# Shaping a minibinder against a FAS1-like dehydratase domain

A site made of both helices and strands poses two chemical problems at once. Its nonpolar side chains must be covered by groups of complementary shape, while any polar groups that lose contact with water need new hydrogen-bonding partners. The target here, a FAS1-like dehydratase domain-containing protein from Chloroflexota, presented such a site to a minibinder of 63 residues. All structures and effects on binding were computed predictions, and none was measured.

The target sequence, possibly a single domain of the protein, was: MNNSLTQDQPGKIYGPYDVSVSKSQSDEYCRIFGISPRRSLPPLIYVAFALTKLINELGIISKDFETIHGGQEVKWHKPVTPGEKITAKCKLKSNIERKKIRFASITVEYISGNDTIGKSTTVIIIKQG

The starting binder was: MLFKLIAVSPKSDKAALEVFIYLAYKIIEEGGLKPVDVRVRVSDDGKRVIIELDLKPKDEEEE

Here is the predicted structure of the unmutated complex.
């Protein structure tokens, strides 16, 4: 298995990624999860959007292995308005392989302007199938 | 060709499940994939929900 995660060490930075969520994307999200539409964006939409960009860059969705979402922590500090430009800065926190199973933990800092507006930590587990 | 995307999440952790579901939705949509099987179960110790998605490219014949 060759992807950038297999060679990366803790402290590696990914992105930053620009994430902007429109009102219509937010409405779709709310419809899917049965959430009343709101003026501010649901914060988890940014977490999912950032992870999509990261996973695509890492190339870790593959026929050669199983990709597991194994944990999610989110701390959100400030509401976000639809269309607001958010920068997602991702950092590899841990990356351990045991018996062909890789356990990686990635933190994401969400930035609007000069403010950190949230943080997330995602556990990704990759099993060679 | 079969792609597997799996969530393992504490049973009460709605945030983790929400993130996984929407992440899966985006991967399927942007990747030109289709779900061909969805399995949901509870772990042996009863504490975690396991969601398994089997995915294939839309332009391949189904198995």
């Amino acid at each position: 298995m060759n992807n950038s995660l297999t060679q990366d060490q803790p402290g590696k930075i990914y992105g930053p990624y620009d994430v902007s969520v429109s009102k219509s994307q937010s409405d779709e999200y709310c419809r899917i999860f049965g959430i009343s539409p709101r003026r501010s964006l649901p914060p988890l939409i940014y977490v999912a959007f950032a992870l999509t960009k990261l996973i695509n860059e890492l190339g870790i969705i593959s026929k050669d292995f199983e990709t597991i979402h194994g944990g999610q922590e989110v701390k959100w500090h400030k509401p976000v308005t639809p269309g607001e430009k958010i920068t997602a800065k991702c950092k590899l926190k841990s990356n351990i392989e045991r018996k062909k199973i890789r356990f990686a933990s990635i933190t994401v800092e969400y930035i609007s302007g000069n403010d950190t507006i949230g943080k997330s930590t995602t556990v990704i587990i990759i099993k060679q199938g | 060709m079969l792609f597997k995307l799996i969530a393992v999440s504490p049973k009460s952790d709605k945030a983790a499940l929400e993130v996984f579901i929407y992440l899966a939705y985006k991967i399927i949509e942007e990747g030109g994939l289709k779900p061909v099987d969805v399995r949901v179960r509870v772990s042996d110790d009863g504490k975690r929900v396991i969601i398994e998605l089997d995915l294939k490219p839309k332009d391949e014949e189904e198995e």

Each variant was made from the best design so far, called the template. Substituted positions always refer to the binder.

## The amino terminus and the helix

The first variant combined M to L at position 1, in the terminal loop, with A to F at position 15, in the first helix, and was predicted to be a weaker binder. Neither it nor the starting design could be placed reliably on the target, so no contacts explained the difference. The starting design remained the template.

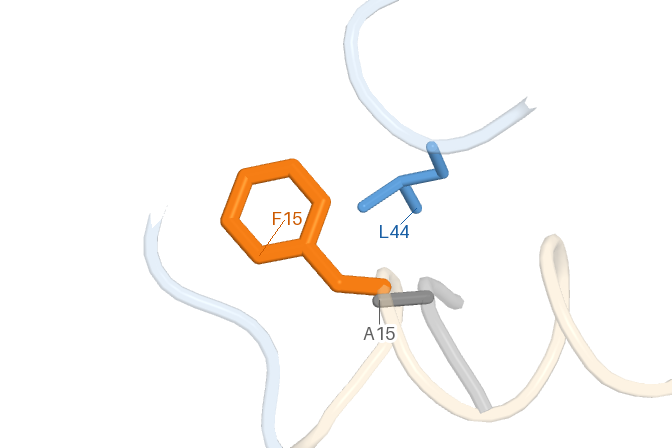
A to F at binder position 15 beside target L44, with the old side chain in gray, the new one in orange and the target residue in blue. Only one of the repeated predictions is pictured each time, with dashes for its possible hydrogen bonds; the text counts only contacts that most of the models share.

A single substitution, M to G at position 1, was predicted to be helpful. The binder now had a defined placement, in which G1 only grazed target K63. So marginal a contact suggested that the benefit came from removing methionine or freeing the backbone. G1 was carried forward.

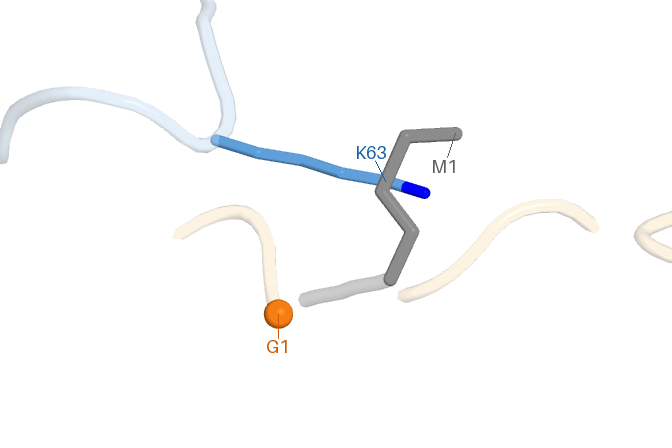
M to G at binder position 1, with target K63.

With L to A at position 2 and K to N at helix position 26, the next variant was expected to be a much stronger binder. In the loop, A2 brushed target K63 just as leucine had. The lysine at position 26 had rested against target F49, whereas asparagine lay against target T52 and formed a hydrogen bond with it. Binder I27 also gained contact with target I61. A short, neutral amide plausibly suited the threonine hydroxyl, although neither substitution was tested alone. Both entered the template.

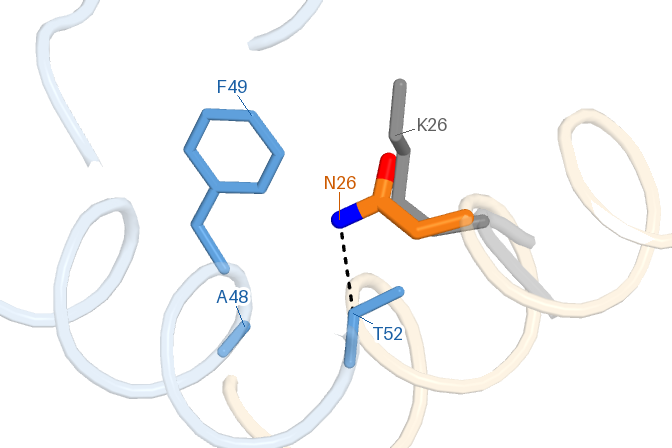
K to N at binder position 26, with target A48, F49 and T52.

## The paired strand and the middle of the helix

Combining I to F at position 6, in the first strand, with L to T at helix position 23 was predicted to be very harmful. In the template, I6 lay against target E66 and I68, while its backbone formed hydrogen bonds with target T67 and H69. Binder L23 nestled among target L51, T52 and I55. The variant had no reliable placement and was discarded. Threonine may have been too small and polar for that patch, or phenylalanine too bulky beside the paired strands.

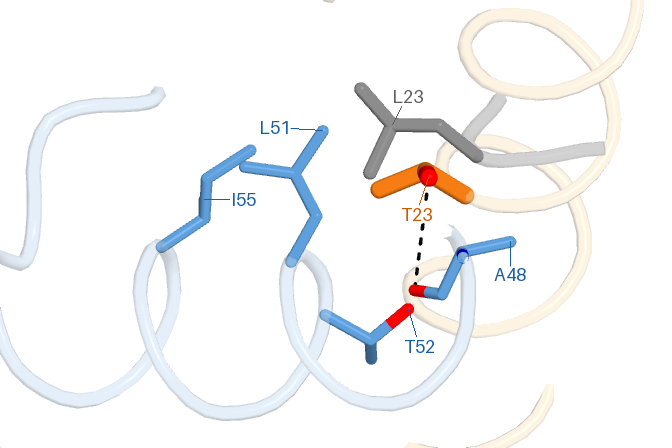
L to T at binder position 23, with target A48, L51, T52 and I55.

K to V at strand position 4, together with L to M at position 23, was expected to give a far weaker binder. K4 had touched target E66 and paired through its backbone with target T67, but the complex was no longer well defined. Because methionine is also nonpolar, the branched shape of leucine may have mattered, though loss of the lysine could equally have been responsible.

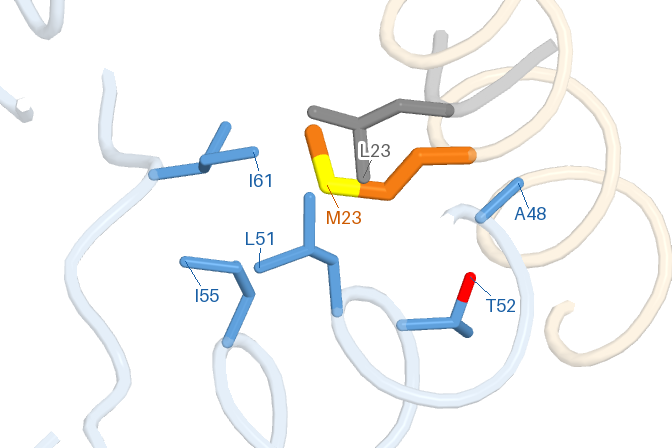
L to M at binder position 23, with target A48, L51, T52, I55 and I61.

The next variant carried F to V at position 3 and K to R at position 4 in the strand, with A to R at position 15 and F to L at position 20 in the helix. The set was predicted to be severely harmful. On the target, F3 had covered I61, S62 and K63, and the other three residues had met E66, L44 and H69, respectively. No dependable arrangement remained. Shrinking both aromatic residues and placing a charge near a leucine were plausible costs, but could not be separated.

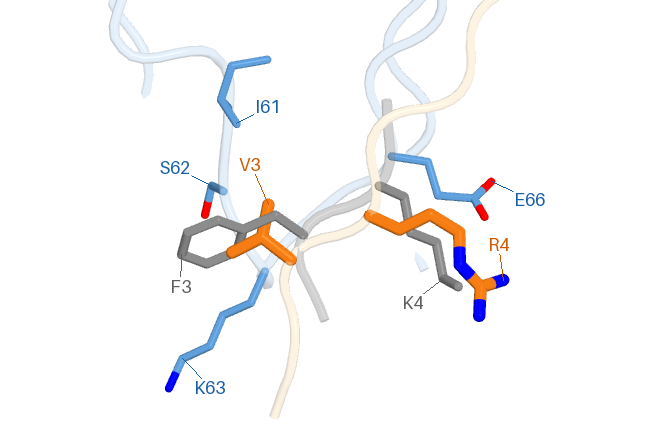
F to V at binder position 3 and K to R at position 4, with target I61, S62, K63 and E66.

## The flanks of the helix

A to I at position 15 and Y to L at position 25, both in the helix, were together predicted to be helpful. Alanine had touched only target L44, while isoleucine also reached target W76. L25 kept the tyrosine's contact with target I32 but gave up its packing and hydrogen bond with target E28. Elsewhere, binder L5 lost contact with target T67, and binder I27 with target I61. Greater nonpolar burial at position 15 may have outweighed these losses, although only the pair was evaluated. Both substitutions were retained.

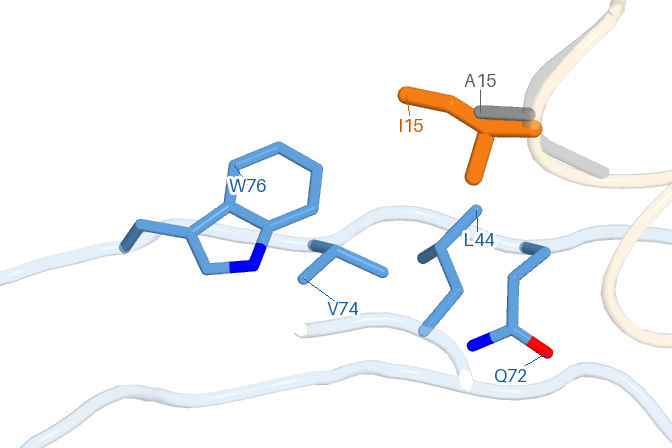
A to I at binder position 15, with target L44, Q72, V74 and W76.

On its own, I to L at helix position 21 was predicted to be harmless, leaving binding about the same. Both isomers rested against target F33, which apparently accepted either branching pattern. The template kept I21.

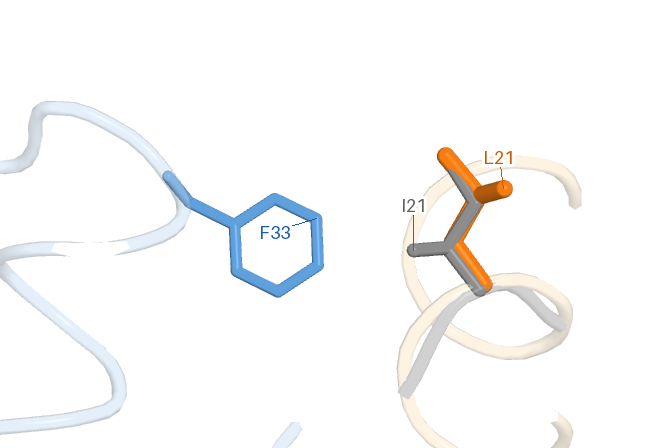
I to L at binder position 21, with target F33.

A variant with F to Y at position 3, A to Q at position 7, F to Q at position 20 and Y to I at position 22 was expected to be a much weaker binder. From the helix, Y22 had spread across target Y29, I32, F33, A48 and F49, and F20 had met target H69. From the strand, A7 had skimmed that histidine, and F3 had covered the target loop from I61 to K63. The variant could not be positioned with confidence. Losing the broad tyrosine ring was a reasonable explanation, but the other three substitutions all added polarity and may have contributed.

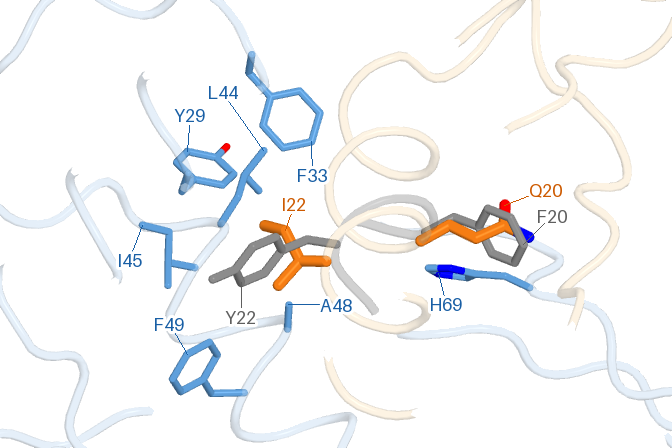
Y to I at binder position 22 and F to Q at position 20, with target residues including Y29, F33, F49 and H69.

The pairing of A to T at position 7 with I to F at position 21 was predicted to be strongly harmful. The template's light contact from A7 to target H69, and its packing of I21 against target F33, gave way to an uncertain placement. Both replacements were larger, so crowding at either position was possible.

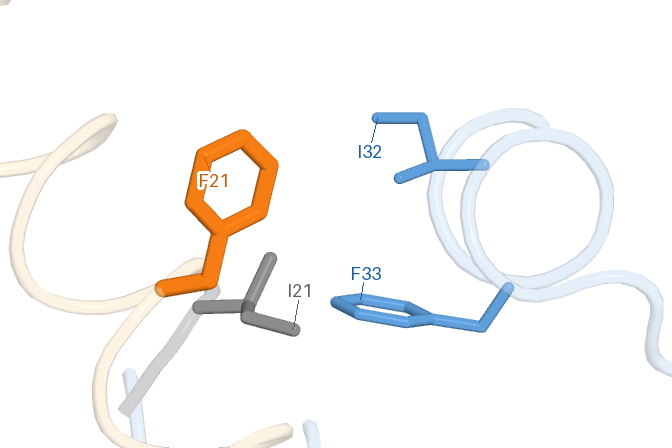
I to F at binder position 21, with target I32 and F33.

## The strand and the far end of the helix

F to I at position 3, I to K at position 6, I to L at position 27 and G to N at position 31 together gave what was expected to be a stronger binder. In the strand, I3 preserved the contacts with target I61, S62 and K63. K6 kept the backbone pairing and the packing against target E66 and I68, and added a salt bridge to that glutamate. Lysine suits such a mixed surface because its charge sits at the end of a hydrocarbon chain.

In the helix, L27 reached target T52 and I61 as well as I55, which isoleucine had already touched. N31 formed a hydrogen bond with target N56, where glycine had made no consistent contact, and binder L5 regained target T67. No single substitution could be credited, and all four passed into the template.

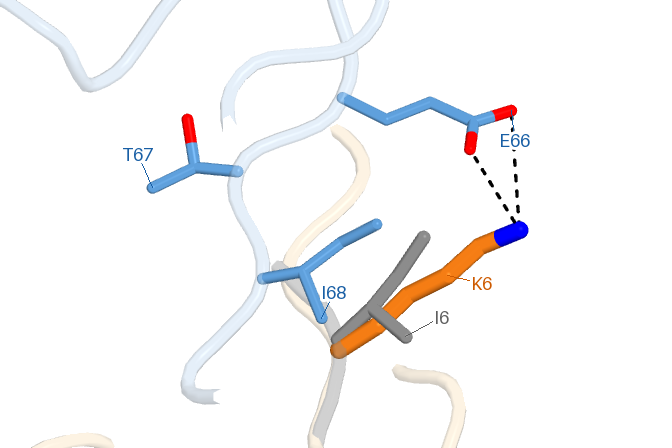
I to K at binder position 6, with target E66, T67 and I68.

A to H at position 7, accompanied by I to L at position 21, was predicted to be very harmful. The original residues had lain near target H69 and F33, respectively, and the variant lacked a credible bound arrangement. Since L21 had been tolerated in the previous template, suspicion fell on the new histidine, whose ring may not have fitted beside the target strand.

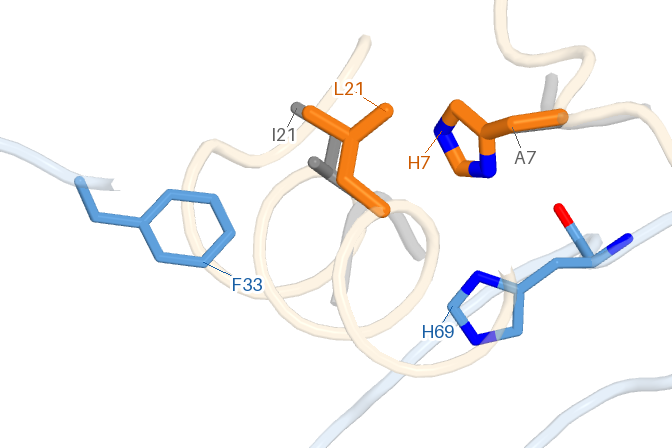
I to L at binder position 21 and A to H at position 7, with target F33 and H69.

## The helical face and its polar rim

V to I at helix position 19, with I to L at position 21, was predicted to be harmless but of no clear benefit. I19 met target L44, V47 and Q72 as valine had, and L21 stayed against target F33. These conservative changes found no new partners, and the template was unchanged.

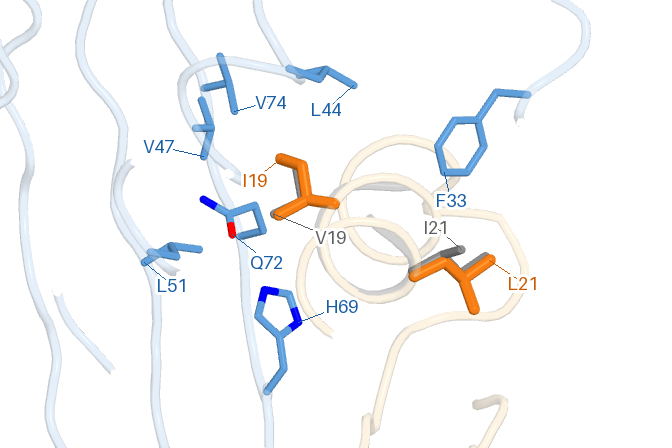
V to I at binder position 19 and I to L at position 21, with target residues including F33, L44, V47 and Q72.

Another variant joined K to P at position 4, I to K at position 21, L to F at position 23 and E to D at helix position 30, and was expected to be a far weaker binder. Its placement was unresolved, and each substitution offered a possible cause. Proline lacks an amide hydrogen and could have disturbed the backbone pairing with target T67. Lysine brought charge toward target F33, phenylalanine may have overfilled the space by target L51, T52 and I55, and aspartate may have been too short to keep the hydrogen bond to target N56.

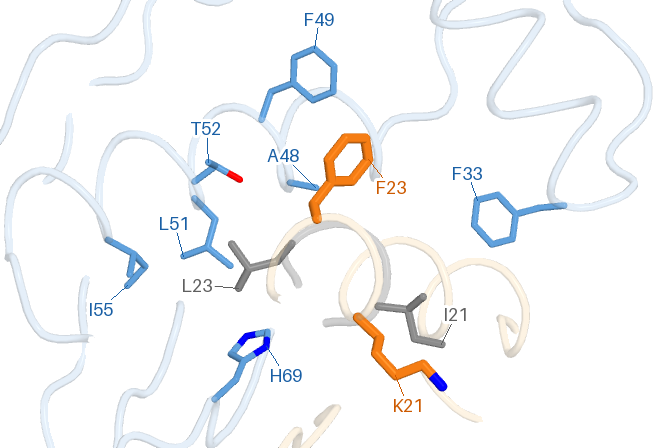
L to F at binder position 23 and I to K at position 21, with target residues including F33, L51, T52 and I55.

Within the helix, E to L at position 18, F to Y at position 20, Y to V at position 22 and L to V at position 23 were jointly predicted to be highly harmful. Here the complex remained defined. L18 still touched target F33 and L44 but lost the glutamate's hydrogen bond and packing with target Y29, while Y20 stayed against target H69. V22 no longer reached target I32 or I45, and V23 kept target L51 but exchanged T52 and I55 for A48.

Binder L25 and N26 also lost their contacts with target I32 and F49, respectively. New packing from binder V19 to target A48, and a hydrogen bond from binder N26 to target Y29, did not compensate. The pattern suggested that the shorter side chains left the target's helical surface incompletely covered.

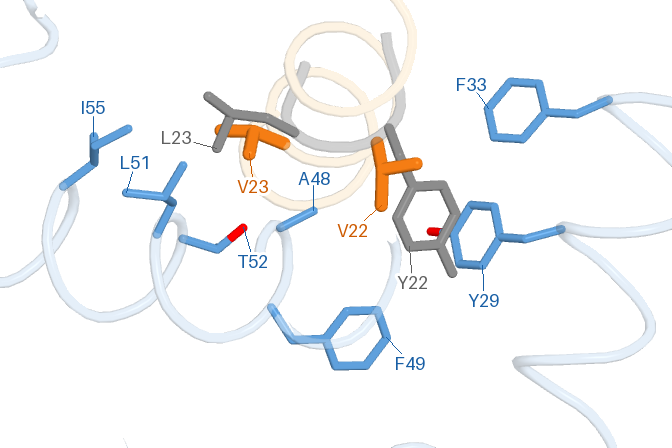
Y to V at binder position 22 and L to V at position 23, with target Y29, F33, A48, F49, L51, T52 and I55.

K to V at position 6, F to W at position 20, Y to L at position 22 and E to I at loop position 60 were expected to yield a much weaker binder. They removed the charges behind the salt bridges from binder K6 to target E66 and from binder E60 to target K63. They also enlarged the ring beside target H69 and took away the one among target Y29, F33 and F49. With no trustworthy structure of the complex, these possible costs could not be weighed.

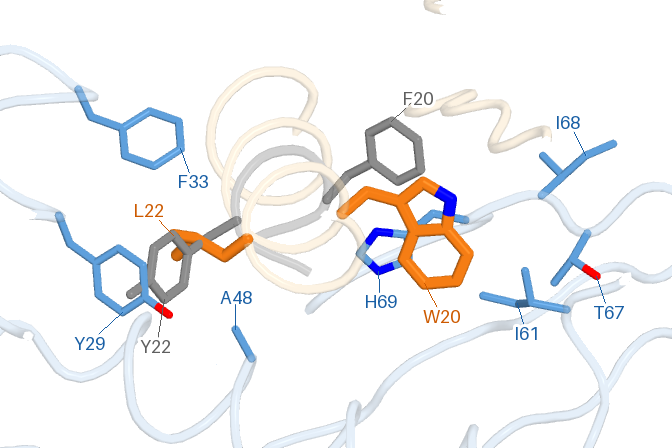
Y to L at binder position 22 and F to W at position 20, with target residues including Y29, F33, A48 and H69.

L to K at position 25 was predicted to be harmless, with essentially no net effect. Lysine kept the contact with target I32 and formed a salt bridge with target E28, which also gained a hydrogen bond from binder Y22. Meanwhile, binder K6 lost its packing against target E66. That loss, or the cost of drawing charged groups out of water, may have offset the new bonds. The template kept L25.

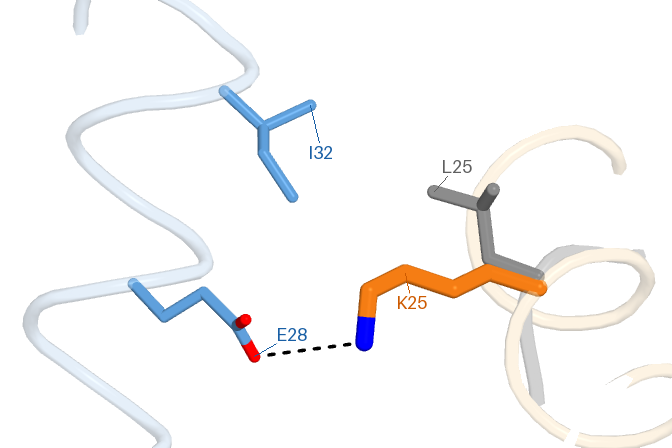
L to K at binder position 25, with target E28 and I32.

## The interface as a whole

The best design was the eleventh variant, which was expected to be a far stronger binder than the start and had a confidently predicted interface. It had accumulated G1, A2, I3, K6, I15, L25, N26, L27 and N31.

Its sequence was: GAIKLKAVSPKSDKIALEVFIYLALNLIEENGLKPVDVRVRVSDDGKRVIIELDLKPKDEEEE

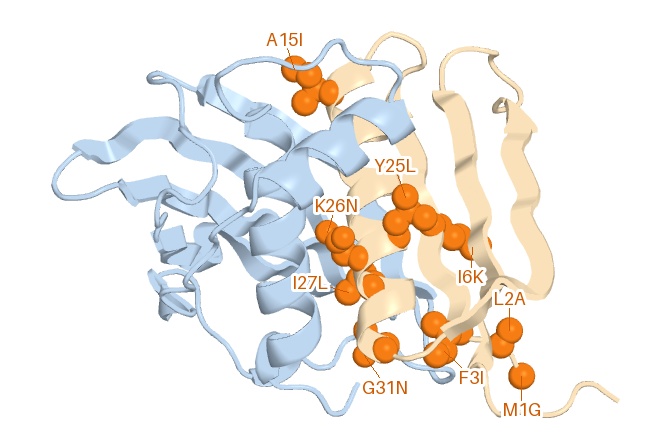
The final complex, with the target in pale blue, the binder in pale orange and the side chains that differ from the start as orange spheres.

The predictions favored a binder that engaged this target with both a strand and a helix. Along the strand, binder positions 4, 6 and 8 paired through the backbone with target T67 and H69. Isoleucine or phenylalanine at position 3 covered the neighboring target loop, and lysine at position 6 complemented target E66. From a loop, binder E60 met target K63.

On the helix, the favored designs placed tyrosine at position 22 among target Y29, F33 and F49, and leucine at position 23 against target L51, T52 and I55. Aliphatic residues at positions 15, 19, 21 and 27 surrounded them, with phenylalanine at position 20. Polar side chains supplied hydrogen bonds, from E18 to target Y29, from N26 to target T52, and from E30 and N31 to target N56. Positions 19 and 21 tolerated conservative exchanges, and position 25 accepted leucine or lysine.

The predictions disfavored every variant that enlarged binder A7 or replaced binder K4, F20, Y22 or L23. Those substitutions always came with others, so their individual costs remained uncertain. The safest course they suggested was to keep position 7 small, preserve the strand pairing and the shapes of the central helix side chains, and add polar contacts only where the existing packing could be retained.